User: The surface the binder covers combines an exposed β-strand, whose backbone is free to pair with another strand, with greasy and charged side chains from the helices beside it. The target is a bacterial TonB C-terminal domain-containing protein, and the binder is a 73-residue minibinder.
Target sequence: MLRHPDIQYFVLLKRVFKTTFDPIGALRAAFTNNQITRGSVETVLGVTLDAKGNLAELFVFKSSGISEYDQETLRTIRASAPFSTPPQKLLDAEGVIRMSWTFTVYL
Starting binder sequence: QFKLIKNDKDGNGKNFYSLTIPQDVGLPLYQIKADVYYNKILLAEKKGDKKLAEKYKKKYFETKEKVAEKEAQ

In silico complex, binder last:
């Protein structure tokens, strides 16, 4: 488990993503088109930042099955860049931090 | 609820972190659902599909109860 100072970087990222994420339009369209068949909508993204906090990779690990929702999660990550510099201990041997971020809305 | 999980490796043997952002969109979500169900009632009634209209009426009123709960907060 990471120590509290290491967690603060992720808390900062979460705050920015949560502030930026605006799924209402995608959810309205999905409800209108009968695309909602479960109790939640979830997208898992792969997000890689370099040592300076630049976005190095962004892709969909697991689609929600709702294209507009997936696109809003991707927009959220892109619109939140540039990111704060990652603490050095979070960087791997390649000098990057690799993350998966799961965006879930409970219906 | 924020949840952080450190994984020692992915399929390529590289370390990564898994994080979740649960989002409760609250009252706006339930208002959207209610609006959609209401319109579906009207459409079903226009088609004369009474069974479908009853289905959407039930969903509409269930959703309005959720709206009332959220407004009381």
């Amino acid at each position: 488990m990471l120590r509290h100072p290491d967690i603060q970087y992720f808390v900062l990222l979460k705050r920015v993503f949560k502030t930026t994420f605006d799924p209402i339009g995608a959810l309205r369209a999905a409800f209108t088109n009968n695309q909602i068949t479960r109790g939640s909508v979830e997208t898992v993204l792969g997000v890689t930042l370099d040592a300076k906090g630049n976005l190095a990779e962004l892709f969909v690990f697991k689609s929600s099955g709702i294209s507009e929702y997936d696109q809003e999660t991707l927009r959220t990550i892109r619109a939140s860049a540039p990111f704060s510099t990652p603490p050095q201990k979070l960087l791997d041997a390649e000098g990057v931090i690799r993350m998966s971020w799961t965006f879930t809305v409970y219906l | 609820q924020f949840k952080l999980i450190k994984n020692d490796k992915d399929g390529n043997g590289k370390n990564f972190y898994s994080l979740t952002i649960p989002q409760d969109v609250g009252l706006p979500l339930y208002q959207i659902k209610a609006d959609v169900y209401y319109n579906k009632i009207l459409l079903a009634e226009k088609k004369g599909d009474k069974k479908l209209a009853e289905k959407y009426k039930k969903k509409y009123f269930e959703t309005k109860e959720k709206v009332a709960e959220k407004e009381a907060q």
What holds the two together at the outset?

Reply: The structures here, and every verdict on binding, come from computation and not from experiment. In the starting model, the binder's second strand (roughly residues 14 to 23) runs along the target strand from R98 to V105. The binder's Y17, L19, I21 and Q23 pair with it backbone to backbone. Their side chains do separate work: Y17 lies on the target's L2, F10 and I97, L19 on F10 and W101, and I21 on F17, W101 and F103. At one end, binder K14 forms a salt bridge with target E94 but sits close to R98, a like charge. Beyond the strand, the binder's first helix uses L29, I32, K33 and V36 against target residues such as I24, R28 and F31, and K40 hydrogen-bonds to N34.

User: Start with Y17, in the middle of the pairing strand. What does the mutation Y17F do?

Reply: It leaves computed binding about level with the starting design, which remains the running best. F17 still rests on the target's F10 and I97, trades L2 for L90, and keeps its backbone hydrogen bonds with R98 and S100. The ring stays and only the hydroxyl goes, so the hydroxyl probably contributes little here.

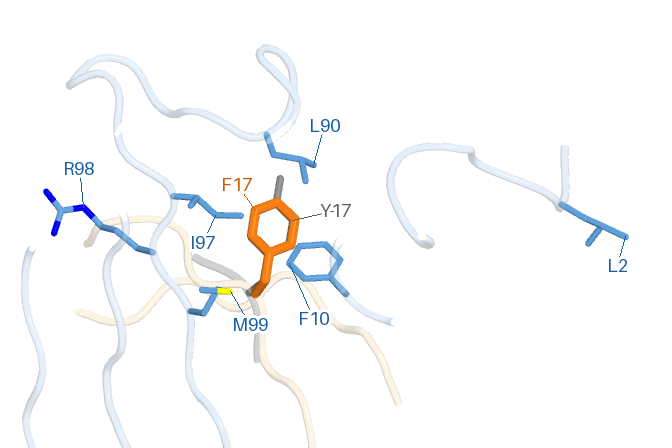
Close-up of Y17F, with the old side chain in gray, the new one in orange and target residues, including F10, L90 and I97, in blue. Throughout, dashed lines are the polar contacts of just the one model drawn; only those that persist from model to model count as bonds in the text.

User: What if the same position takes an acid, in a design that pairs Y17D with I21V further along the strand?

Reply: The modelled interaction gets weaker, and neither mutation is kept. The prediction gives no reliable placement for D17 or V21, so there are no new contacts to read. What is at stake is clear from the running best, where Y17 covers F10 and I97 and I21 reaches F17, W101 and F103. A charged aspartate is likely a poor replacement on so greasy a patch, but the design can't say how much of the loss belongs to I21V.

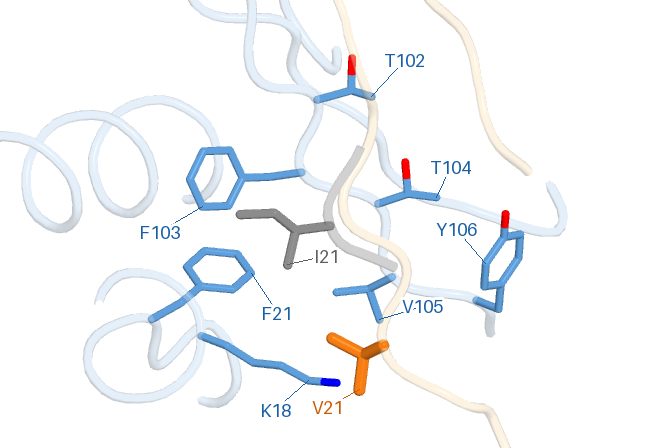
Close-up of I21V, laid onto the earlier design's pose, near target residues F21, T102, F103 and T104.

User: Between those two positions sit L19 and T20. How does a design with L19E and T20I fare?

Reply: It scores below the running best, so L19 and T20 stay. In the running best, L19 lies against the target's F10 and W101, while T20 touches T102. Neither replacement is placed with any certainty. Glutamate's negative charge plausibly suits the two aromatic rings badly, though T20I changes at the same time and the blame can't be divided.

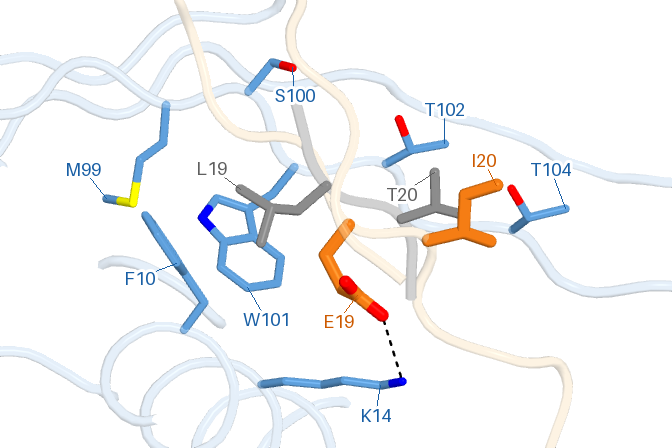
Close-up of L19E and T20I near target residues F10, S100, W101 and T102.

User: Next, a design that trims the strand's aromatics: F16A with Y17L. F16 leans on the target's R98, and Y17 on L2, F10 and I97. What happens?

Reply: Together, the two mutations are predicted to impair binding, and the running best is unchanged. Neither new side chain has a dependable position in the model. Both aromatic rings are lost at once, which probably leaves less surface against R98 and F10. Since Y17F keeps its ring and holds level, an aromatic at 17 looks useful, but F16A clouds the comparison.

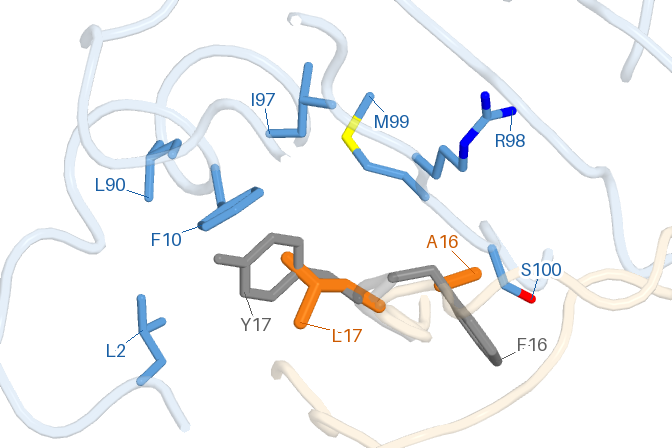
Close-up of F16A and Y17L near target residues F10, L90, I97 and R98.

User: N15 only grazes the target's R98. Does N15E, which puts a negative charge near that positive one, change anything?

Reply: Hardly: the design is computed to be on a par with the running best, and N15 stays. E15 still only grazes R98, and no salt bridge appears. Elsewhere, the binder's T20 loses its contact with T102. Opposite charges attract, but this pair probably isn't close enough to gain much.

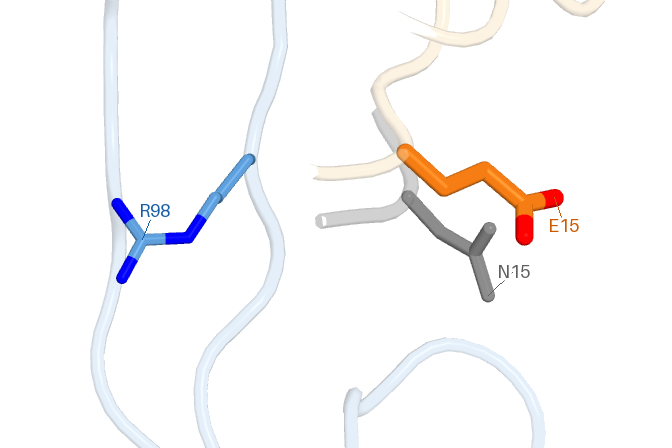
Close-up of N15E beside target residue R98.

User: What about large aromatics at two strand positions, N15W and L19F together?

Reply: Computed binding neither rises nor falls noticeably, so neither mutation is carried forward. W15 has the same slight contact with R98 that N15 had. F19 still covers F10 and W101 and keeps its backbone hydrogen bonds with S100 and T102, while the binder's L4 loses its contact with F10. One greasy side chain seems to stand in for another at 19.

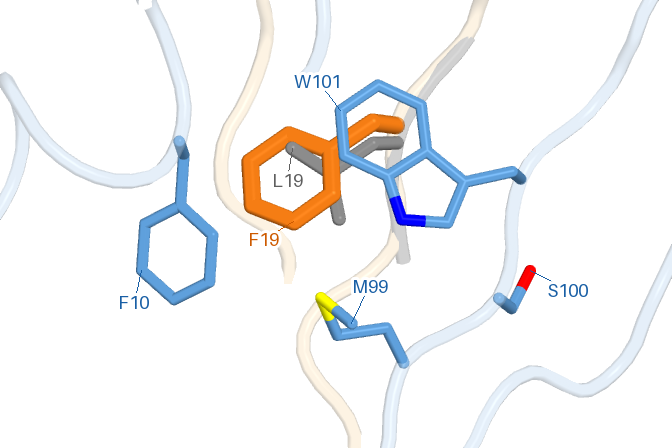
Close-up of L19F near target residues F10, S100 and W101.

User: Then take the side chain at 19 away altogether: L19G, alongside F2Y, where F2 rests on the target's K14. What is the result?

Reply: The design again matches the running best, which stays as it is. G19 loses the contacts with F10 and W101 but keeps the backbone pairing with S100 and T102, and Y2 still rests on K14. With the backbone pairing intact, the side chain at 19 may matter less than its contacts suggest, although F2Y could be hiding a small cost.

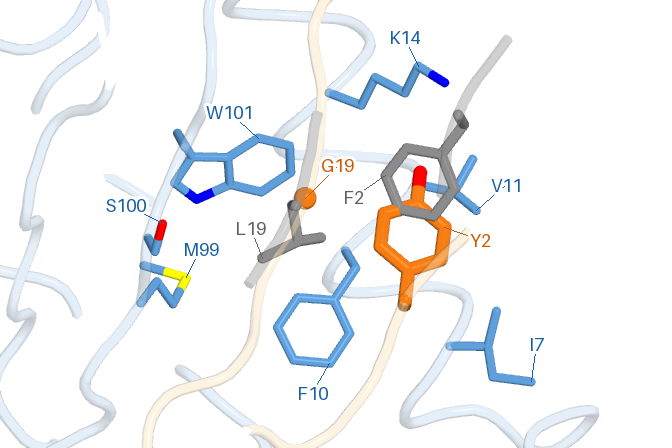
Close-up of F2Y and L19G near target residues F10, K14 and W101.

User: Turn to the helix. K33 lies on the target's F31 and hydrogen-bonds to the backbone of L107. What comes of K33I, combined with N15E?

Reply: No clear change in predicted binding, and both mutations are dropped. I33 still covers F31 but can't make the hydrogen bond to L107. Nearby, the binder's L29 swaps its contacts with F31 and L107 for one with L27. N15E is neutral by itself, so K33I also seems to cost little in this setting, perhaps because the greasy contact with F31 survives.

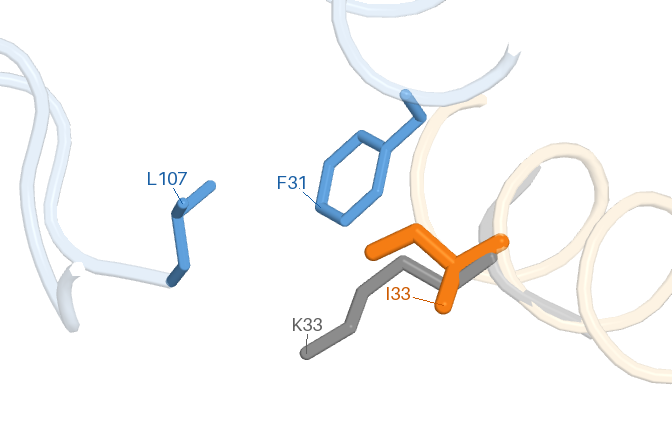
Close-up of K33I near target residues F31 and L107.

User: And K33R, which keeps the positive charge, together with F2G at the binder's start?

Reply: This design also scores level with the running best, so F2 and K33 remain. Neither G2 nor R33 is placed reliably, so the contacts don't explain the result. All it shows is that the pair together brings no predicted gain or loss.

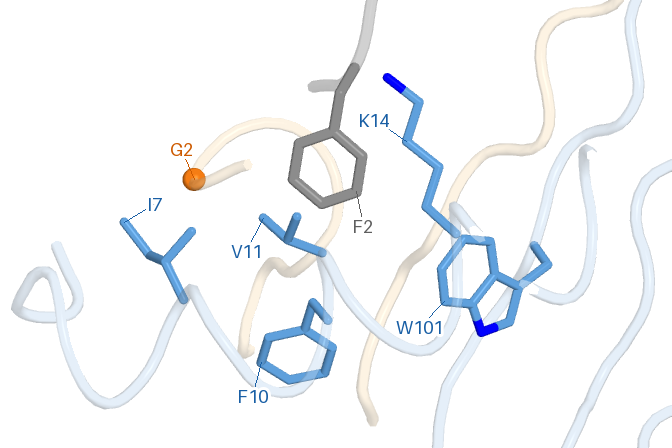
Close-up of F2G, laid onto the earlier design's pose, near target residues F10, K14 and W101.

User: Back on the strand, a design brings L19R and P22S. P22 only brushes the target's K18, T104 and Y106. Where does it land?

Reply: It scores above the running best and replaces it, so R19 and S22 carry forward. R19 keeps the contacts with F10 and W101 and the backbone hydrogen bonds with S100 and T102, while S22 now rests on Y106. The binder's K6 gains F61, F16 gains F59 and Y17 gains L90, though F2 and L4 lose their contacts. Arginine's long side chain can probably cover the aromatics as leucine does, but the gain belongs to the pair.

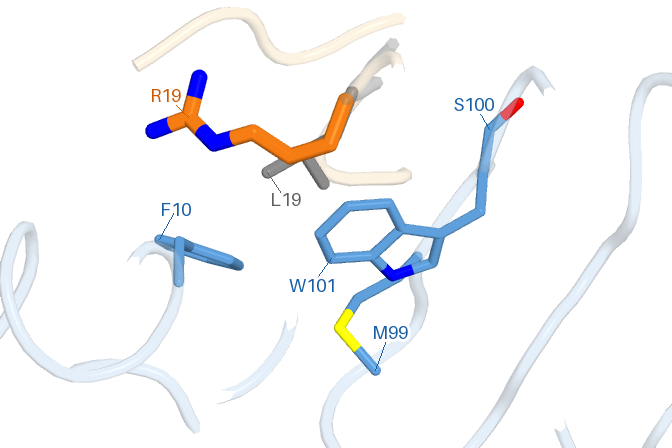
Close-up of L19R near target residues F10, S100 and W101.

User: With R19 and S22 in place, what do D8N and S18H do? D8 lightly touches the target's F59 and R98, and S18 lightly touches S100.

Reply: The pair is computed to be unfavorable, and D8 and S18 stay. H18 actually gains a hydrogen bond and a closer contact with S100. N8, however, has no steady contact with the target, and the binder's K6 loses F61. Removing a negative charge near R98 may be part of the cost, but the two mutations aren't separated.

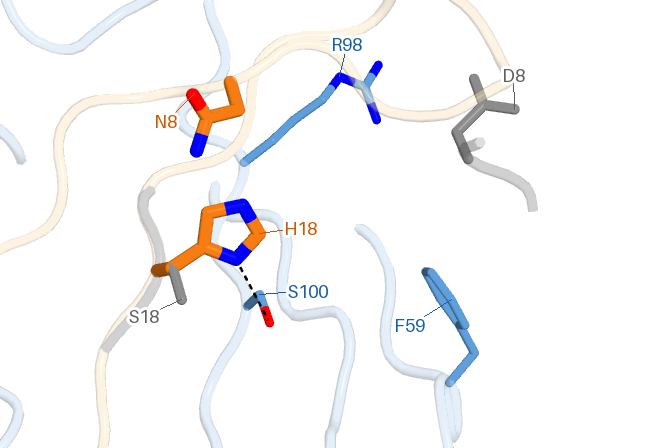
Close-up of D8N and S18H near target residues F59, R98 and S100.

User: What does tyrosine do at two positions at once, N15Y and K33Y?

Reply: Computed binding goes up, and the design with Y15 and Y33 becomes the running best. Y15 still only grazes R98, while Y33 covers T32 as well as F31. There are losses too: F16 lets go of F59, L29 of L107 and I32 of I24. The broader contact at 33 might help, but the design can't show which tyrosine brings the gain.

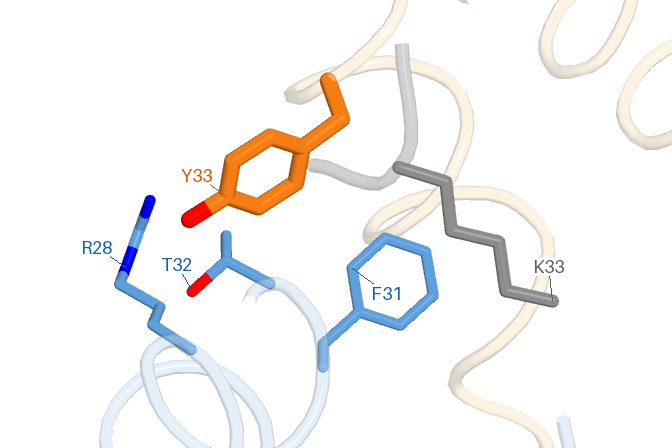
Close-up of K33Y near target residues R28, F31 and T32.

User: From there, how about L4I with P28K? P28 sits at the start of the helix, against the target's I24.

Reply: The modelled interaction gets stronger, so I4 and K28 join the running best. The contacts say little about why. I4 touches S100 only lightly, K28 stays on I24 much as proline did, and Y33 picks up a contact with R28. Neither mutation can be credited alone.

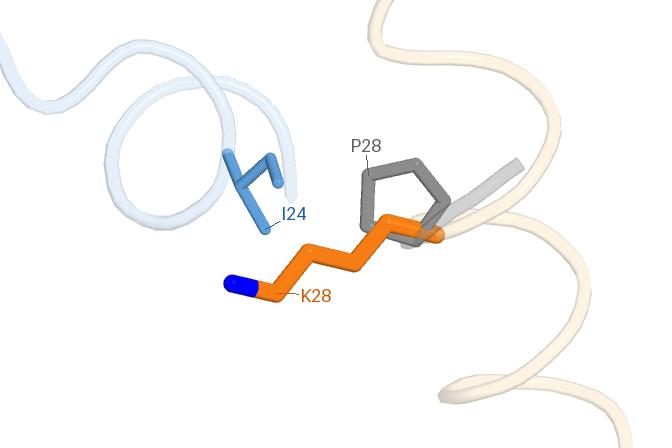
Close-up of P28K beside target residue I24.

User: Now Q1S with Y15F. Q1 lies on the target's I7 and F10. What follows?

Reply: Predicted binding drops sharply, and Q1 and Y15 stay. S1 has no steady contact with the target, and F15 still only grazes R98. The whole pose shifts, and the binder's K6, K9 and K14 lose F61, F59 and R98 respectively. Serine is probably too short to replace glutamine's contacts, but the shift prevents pinning the loss on either mutation.

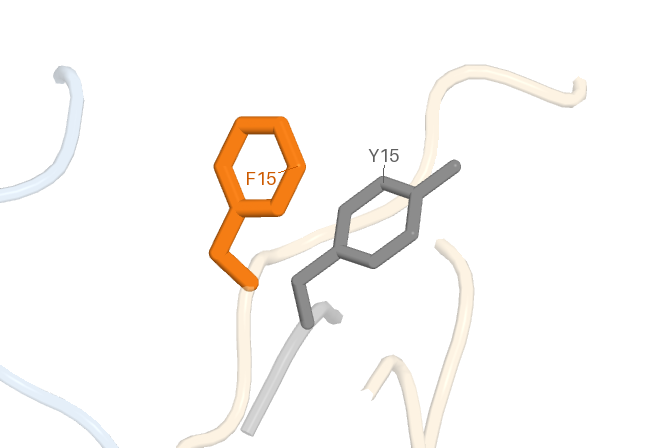
Close-up of Y15F, with no target residue near enough to be drawn.

User: What about two conservative swaps, S18T and K28R?

Reply: They make no real difference to computed binding, and neither is adopted. T18 touches S100 as lightly as serine does, and R28 rests on I24 as lysine does. Size and charge change little, which fits the flat result.

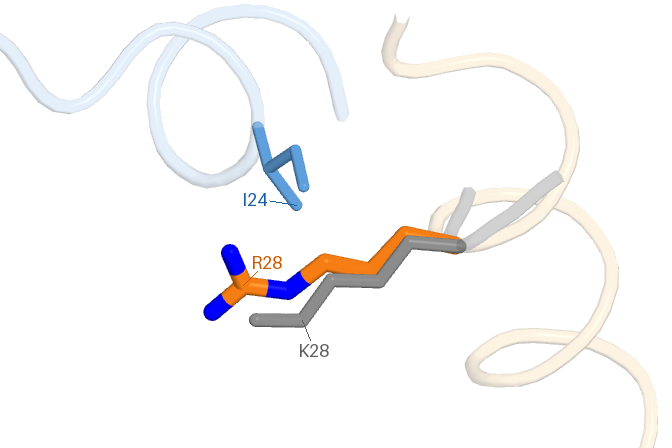
Close-up of K28R beside target residue I24.

User: Y33 in the running best touches R28, F31 and T32, and hydrogen-bonds to R28. What does the single mutation Y33K do?

Reply: It is predicted to improve binding by a large margin, and K33 enters the running best. Lysine gives up R28 but still covers F31 and T32, and it hydrogen-bonds to N34 and to the backbone of F31. The binder's L29, I32 and V36 also gain contacts with L27, R28 and T32. Lysine's flexible, charged end probably suits these polar partners while its chain stays on F31. As this mutation stands alone, the gain is its own, at least in this background.

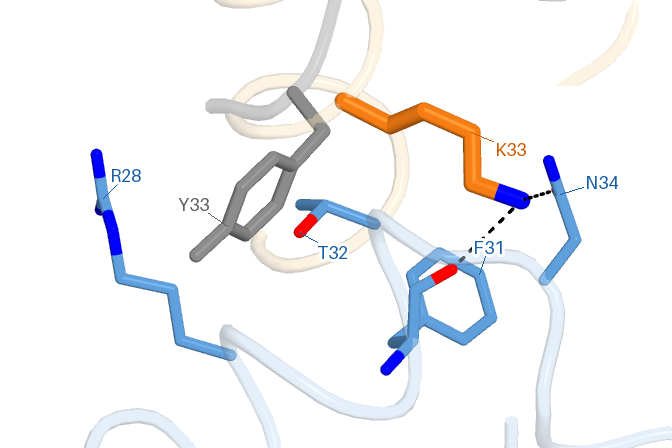
Close-up of Y33K near target residues R28, F31, T32 and N34.

User: So which design is the overall best, and what does it look like?

Reply: It is this last one, which scores far above the starting design. It differs from the start by L4I, N15Y, L19R, P22S and P28K, with position 33 back at its original lysine.
Final binder sequence: QFKIIKNDKDGNGKYFYSRTISQDVGLKLYQIKADVYYNKILLAEKKGDKKLAEKYKKKYFETKEKVAEKEAQ

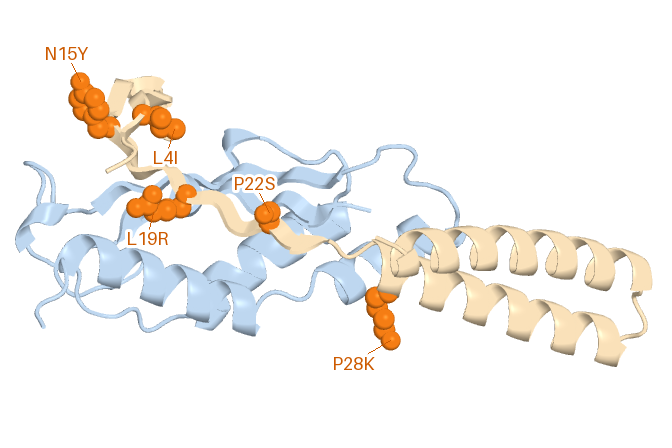
The whole final complex, with the target in pale blue, the binder in pale orange and the side chains that differ from the start as orange spheres.

User: What, then, does this target want from a binder?

Reply: Above all, the predictions favor a strand that pairs with the target's backbone from R98 to Y106, as binder residues 17, 19, 21 and 23 do. On that strand, position 17 wants an aromatic: tyrosine and phenylalanine score alike over F10 and I97, while the designs with aspartate or leucine there fall, each with a second mutation. Isoleucine at 21 fills a greasy pocket around F17, W101 and F103 and is best left alone, though valine is never tested by itself.

Position 19 is more forgiving. Leucine, phenylalanine and glycine come out level, arginine is part of a gain, and glutamate is part of a loss, so an acid is the choice to avoid. At 14, lysine suits E94 despite its closeness to R98.

On the helix, position 33 favors lysine, which covers F31 and reaches N34. It clearly beats tyrosine in the final background, whereas isoleucine and arginine show no clear change earlier on. Position 28 accepts lysine or arginine against I24. It also seems prudent to keep Q1 and D8, since the designs that change them score worse, though always with a partner mutation. The broader lesson is to protect the strand pairing and the greasy contacts first, then place long, positively charged side chains where they can also lie along aromatic rings.